# Side-chain preferences at a nanobody–metallopeptidase interface

The target was a TACK group metallopeptidase, possibly a single domain of it: MKLVISRDSYFKAYIVYLILNGNVEYALNLLSKYHNISPPRVRVKRVKGCSRALAVYSLRDKTIYIQSGEYYSNPFVILHEYYHHLRNYGGVHRGTEYKADEYALDFINEYRRVVKSLV

The starting binder was a 125-residue nanobody: QVQLQESGGGTVQPGGSLKLSCSAAPESGFFISALGWFRQAPGQEREFVAGILILVPSTYYADSVKGRFTISRDNAMNAVYLQMNSVKAEDTAVYYCAAIPYEVRSIRPENFGYWGQGTQVTVSS

Folding the sequences together gives this model.
Amino acid sequence: MKLVISRDSYFKAYIVYLILNGNVEYALNLLSKYHNISPPRVRVKRVKGCSRALAVYSLRDKTIYIQSGEYYSNPFVILHEYYHHLRNYGGVHRGTEYKADEYALDFINEYRRVVKSLV
Amino acid sequence: QVQLQESGGGTVQPGGSLKLSCSAAPESGFFISALGWFRQAPGQEREFVAGILILVPSTYYADSVKGRFTISRDNAMNAVYLQMNSVKAEDTAVYYCAAIPYEVRSIRPENFGYWGQGTQVTVSS
Repeated sequence: MKLVISRDSYFKAYIVYLILNGNVEYALNLLSKYHNISPPRVRVKRVKGCSRALAVYSLRDKTIYIQSGEYYSNPFVILHEYYHHLRNYGGVHRGTEYKADEYALDFINEYRRVVKSLV
Repeated sequence: QVQLQESGGGTVQPGGSLKLSCSAAPESGFFISALGWFRQAPGQEREFVAGILILVPSTYYADSVKGRFTISRDNAMNAVYLQMNSVKAEDTAVYYCAAIPYEVRSIRPENFGYWGQGTQVTVSS
């Protein structure tokens, strides 16, 4: 059976690609348009009281704070925090860390699968 | 659907250099897996020149241009470039930007399904 790449699968791979290449704001704008929500802000800044986290999402100002520039191009870190924006921006409940991990891994796994199929 | 627009064509002396550009403007919700360059001289079949994958930095070249031409792309934009160095009279042709839709994962000449209008490159002594 011939492997078929769906539009959504390729889109997820493209989002991961953009993050890996340092185009995080563009990636999250596209992703937010896909989900029909406003994009979060992204800033490289240490957040008081969160020194152990690689990044943190602030609902108050709808901002992903990346604690060190080295994580700016890390798709897992970015997409994990984006999930909190996605669930809390439009919802009445909080996402879980498990669900945030699943969201990020789904994108990354699609990227790996799509890239592997390119010849 | 994607619209492709070439620029940068013109006249260049043998041994000289020229840089072609192509912008890809995909319609909302449409994606491409590869961009490339083809060329066609009068009375000749259109031939593959160079190609680049979007999701990975893999590049491909026709033997006739290896070592002289370099394909590259802009990470932040759907743009692709062809740096033509050490040009020869045989490089005279209309150069076309082309794209492979996202469903097709193989970068082969027959898989390019979207085309620009072309830009003329003339190598004149």

The site centred on a target helix bearing R7, Y10, F11, A13, Y14 and Y17, together with L3 and I5 near the N-terminus and V114, V115 and L118 in the C-terminal helix. Residues are numbered sequentially along each chain, without an antibody numbering scheme. Every structure and binding outcome was computed, and none was measured. Each variant was compared with its parent sequence, the best design up to that point.

## CDR1 and the aromatic helix

Variant F31→L was predicted to enhance affinity. In CDR1, the phenylalanine had rested against target R7, Y10, F11 and Y14, whereas the leucine only grazed R7. Binder F30 took over the packing on F11 and Y14, suggesting that a smaller neighbour let the loop settle more favourably. Binder G29 lost its backbone hydrogen bond to target R7, and binder L55 its contact with A13. The mutation was carried forward.

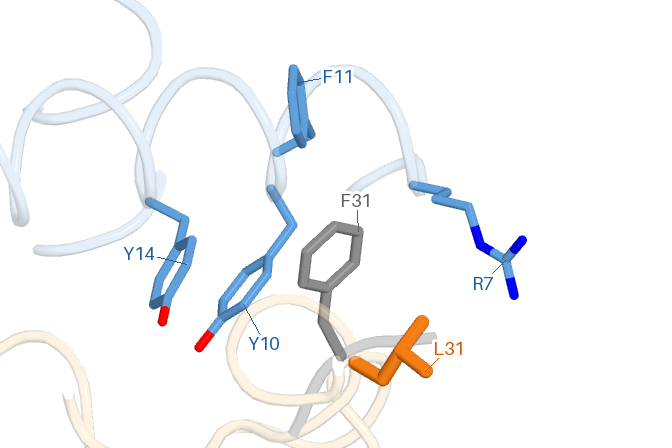
F31→L near target R7, Y10, F11 and Y14, with the old side chain in gray, the new in orange and target residues in blue. Only one of the repeated predictions is pictured each time, with dashes for its possible hydrogen bonds; some don't hold up in repeat predictions, and the text doesn't count them.

With G29→R in place, the target was predicted to be engaged about as well as by the parent sequence. This CDR1 glycine had skimmed target Y10 and Y14, and arginine made similarly marginal contact with Y14 and Y26. The long side chain apparently found no useful partner, and glycine was retained.

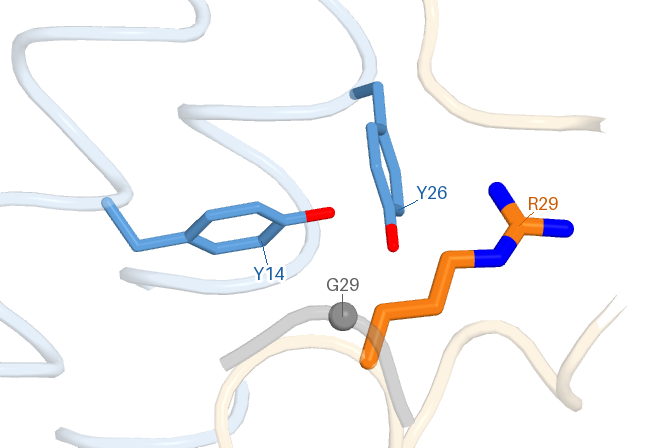
G29→R beside target Y14 and Y26.

## CDR2, CDR3 and the target's termini

For V104→Y, the computed verdict was stabilizing for binding. Valine at this CDR3 position had made no persistent contact, while the larger tyrosine reached target K2, plausibly laying its ring along the lysine's aliphatic stem. Binder S33 also gained packing against target Y10. Y104 entered the parent sequence.

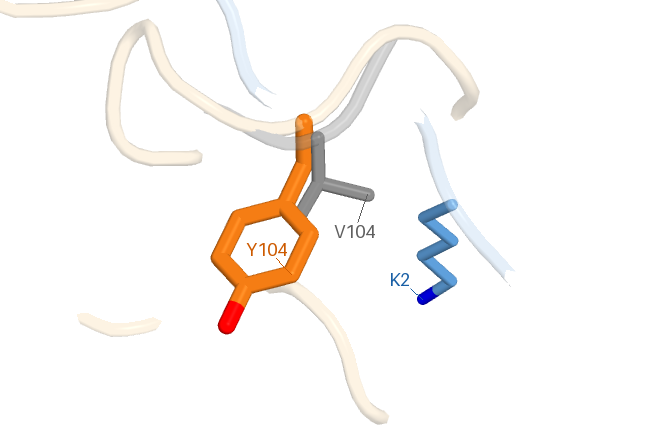
V104→Y beside target K2.

The variant combining L53→D, L55→V and E103→D was predicted to lower affinity sharply. In the parent's CDR2, L55 had lain against target Y10, A13, Y14 and Y17, and L53 had brushed V119, while E103 in CDR3 had touched target V4. The variant could not be placed reliably, so its contacts were unknown. Shortening L55 or bringing a carboxylate near a nonpolar surface may have hurt, but no mutation was isolated. All were discarded.

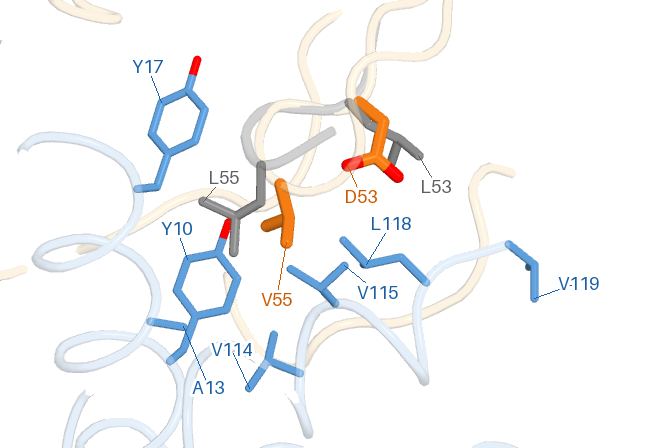
L55→V and L53→D superimposed on the parent's pose, with target Y10, A13, Y17, V114, V115, L118 and V119.

With S106→E in CDR3, modelled binding was about equal to that of the parent. Serine had lightly touched target V119, and glutamate had no consistent partner. The backbone hydrogen bond between binder R105 and target V119 disappeared at no evident cost. The parent sequence stood.

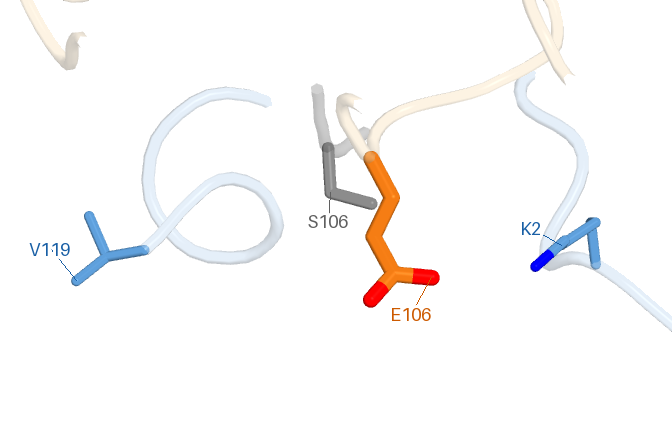
S106→E with target K2 and V119.

The combination F30→Q, R105→F and N111→Q was predicted to destabilize binding and was dropped. Binder Q30 still lay on target F11 and Y14. In CDR3, F105 kept contact with target L3, I5 and L118 and exchanged S117 for Y10 and V114, but lacked the hydrogen bonds R105 had made to L3 and V119. Binder Q111 lost asparagine's hydrogen bond to target K2, and binder S33, Y60 and Y102 lost contacts with Y10, V119 and S6, respectively. The loss of polar pairing may have contributed, although no single mutation could be blamed.

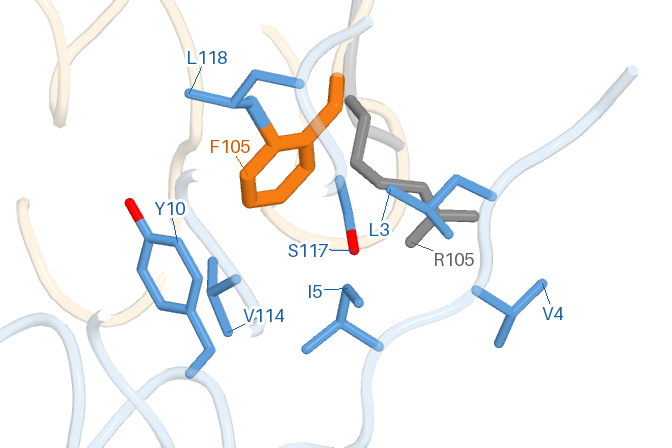
R105→F among target L3, V4, I5, Y10, V114, S117 and L118.

## The loops around target Y10 and Y14

Variant F30→L, L31→A and L55→Y was predicted to have much lower affinity and was rejected. Binder L30 still met target F11 and Y14, while A31 gave up a faint contact with R7. Binder Y55 retained leucine's partners and added target Y111, V114 and L118, yet binder S33, V56 and Y102 lost their packing on Y10, V115 and S6. The bulky ring may have displaced its neighbours, though the CDR1 mutations could also have been responsible.

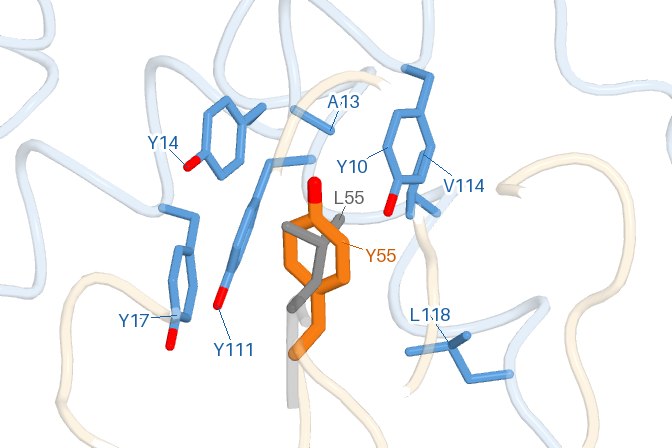
L55→Y among target Y10, A13, Y14, Y17, Y111, V114 and L118.

With G29→H, Y102→W and R108→S in place, predicted engagement was worse than for the parent sequence, which was kept. Binder H29 gained a hydrogen bond and packing with target Y14. In CDR3, W102 covered target I5, S6, R7 and Y10 as tyrosine had, and S108 removed a positive charge near target K2. These changes looked harmless or helpful, and the only visible costs were the lost contacts of binder S33 with Y10 and binder R105 with S117.

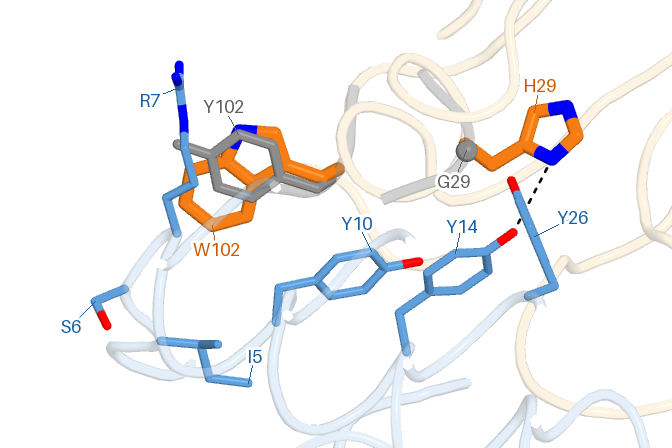
Y102→W and G29→H with target I5, S6, R7, Y10, Y14 and Y26.

## The I5–L118 patch and the rim

For R105→K, the computed verdict was neutral, and arginine stayed. Lysine preserved the packing on target L3, I5, S117 and L118 without the hydrogen bonds to L3 and V119, and binder Y60 also lost its bond to V119. This suggested that the aliphatic part of residue 105 mattered more than those bonds.

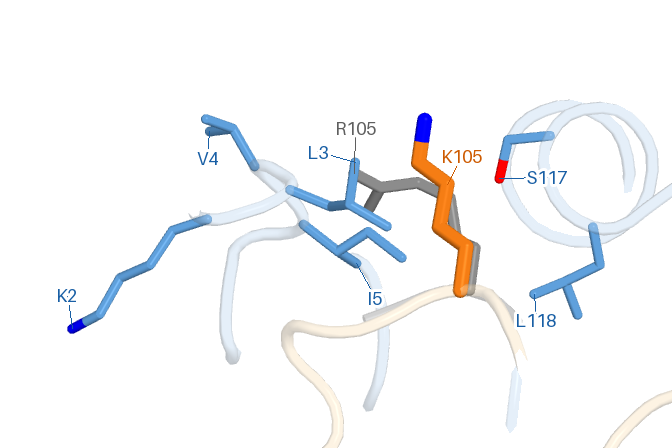
R105→K among target K2, L3, V4, I5, S117 and L118.

Variant E27→R was predicted to preserve affinity and was not adopted. Reversing this CDR1 charge replaced a salt bridge to target K33 with packing on target Y26, which lost its hydrogen bond to the backbone of binder P26. Binder F30 gained contact with target L30, and binder E103 a backbone hydrogen bond with I5, so gains and losses may have cancelled.

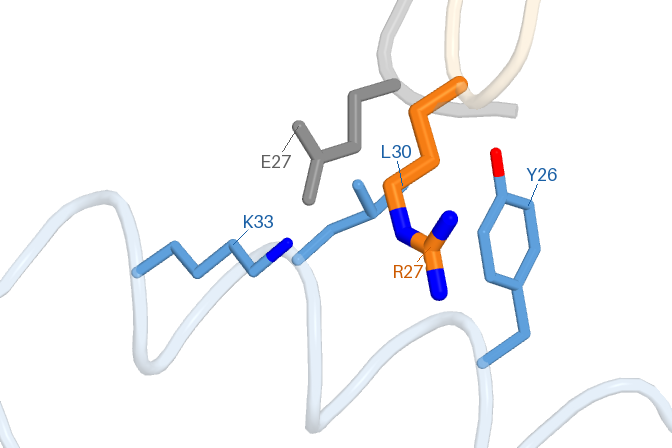
E27→R near target Y26, L30 and K33.

With P57→G, R105→L and S106→E together, the modelled target was engaged better than by the parent. Binder L105 gave up arginine's hydrogen bonds and sat against target I5, Y10 and L118, a largely nonpolar patch suited to leucine. Neither G57 nor E106 made lasting contact, but in CDR2, L53 now met target L118 and I54 met Y17, perhaps because glycine loosened the loop. Binder E27 lost its salt bridge, and L55 its contact with target Y14. Although S106→E alone had been neutral, the gain could not be assigned to one mutation. All three were carried forward.

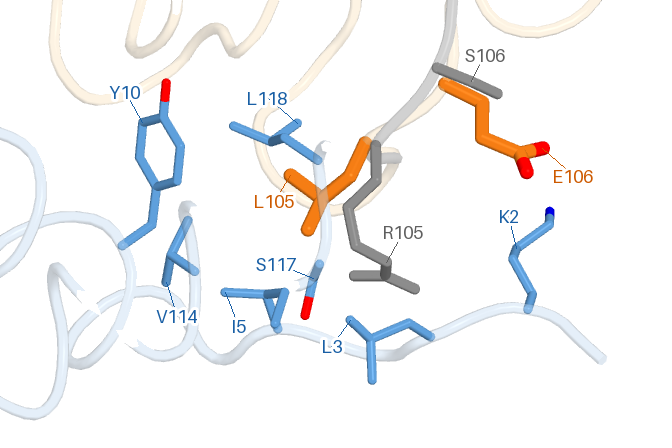
R105→L and S106→E with target K2, L3, I5, Y10, V114, S117 and L118.

## CDR1 and CDR3 along the N-terminal region

The mutation S33→V was computed to destabilize binding and was set aside. Both residues touched target Y10, but with valine the CDR1 contacts shifted. Binder L31 moved onto target R7, Y10 and F11, while binder F30 left F11 and binder P26 lost its hold on target Y26. The branched side chain probably disturbed an arrangement that serine allowed.

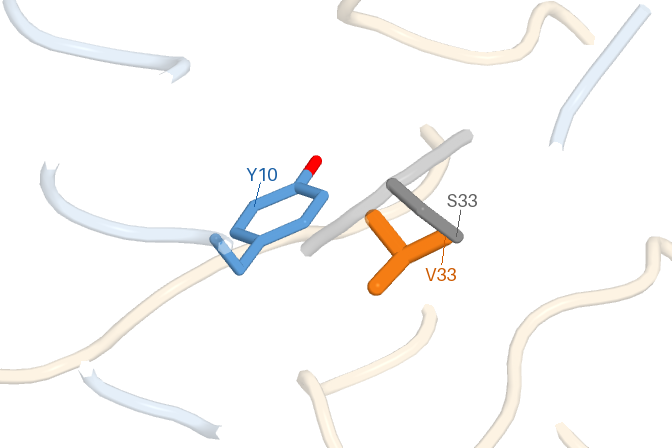
S33→V against target Y10.

The reversion Y104→V was predicted to leave affinity about unchanged. In this parent, the tyrosine no longer held a stable target contact, and neither did valine. Its earlier advantage therefore seemed to depend on the surrounding sequence. Tyrosine remained.

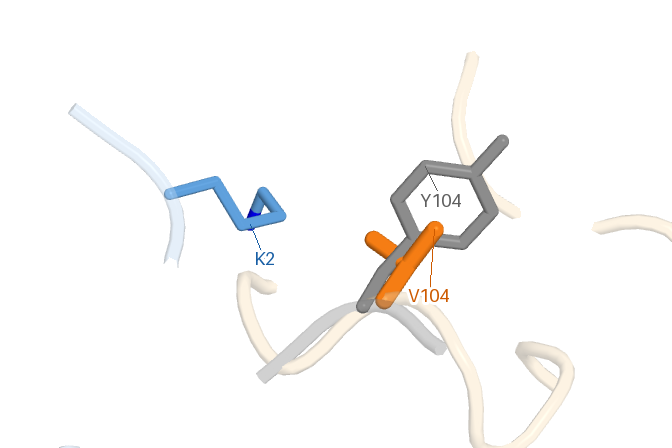
Y104→V near target K2.

With F30→L alone, the target was expected to be engaged less well, and phenylalanine was kept. Leucine still touched target F11 and Y14, adding target L30 and a backbone hydrogen bond to R7. However, binder S33 and Y102 lost contact with Y10 and S6, respectively, and binder L55 exchanged A13 for Y14. A flat ring may fit the aromatic pair better and thereby position the other loops.

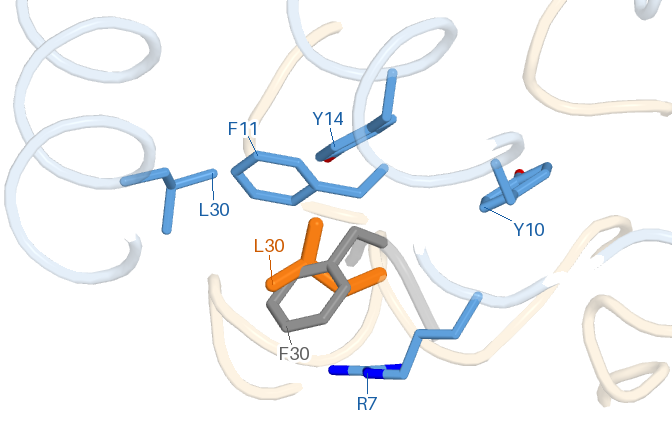
F30→L among target R7, Y10, F11, Y14 and L30.

For E103→L in CDR3, the predicted effect on binding was destabilizing, so glutamate stayed. It had only grazed target L3 and I5, and leucine did likewise while also brushing V4. Binder N78 gained a hydrogen bond to target Y26. These contacts did not explain the decline.

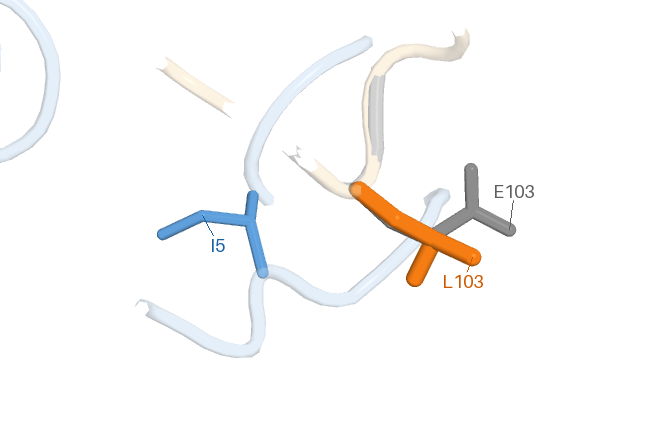
E103→L beside target I5.

## The interface as a whole

The best design carried F31→L, P57→G, V104→Y, R105→L and S106→E: QVQLQESGGGTVQPGGSLKLSCSAAPESGFLISALGWFRQAPGQEREFVAGILILVGSTYYADSVKGRFTISRDNAMNAVYLQMNSVKAEDTAVYYCAAIPYEYLEIRPENFGYWGQGTQVTVSS

Its predicted binding was far better than that of the starting nanobody, and its interface was modelled with moderate confidence.

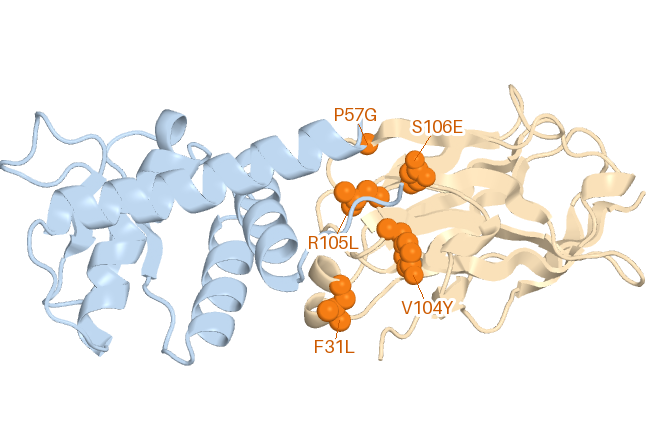
The final complex, with the target in pale blue, the binder in pale orange and side chains that differ from the start as orange spheres.

The predictions favoured a binder that covered the aromatic helix and the adjoining nonpolar patch with well-fitted hydrophobic side chains. These were an aromatic F30 on target F11 and Y14, a medium-sized L55 on Y10, A13 and Y17, a tyrosine at 102 along I5, S6, R7 and Y10, and an aliphatic L105 on I5, Y10 and L118. Binder L53, I54, V56 and M77 extended this packing, while backbone hydrogen bonds linked binder P26, I32 and N75 to target Y26, Y10 and N23.

Single mutations favoured leucine over phenylalanine at binder position 31, and argued against leucine at 30 or 103 and valine in place of the small S33. Resizing L55, placing aspartate at 53, or introducing W102 or F105 fared poorly only in combinations, so these were less certain things to avoid. Charge changes at 27, 29 and 106 made little predicted difference, and extra contacts at one position were a poor guide when packing was lost elsewhere.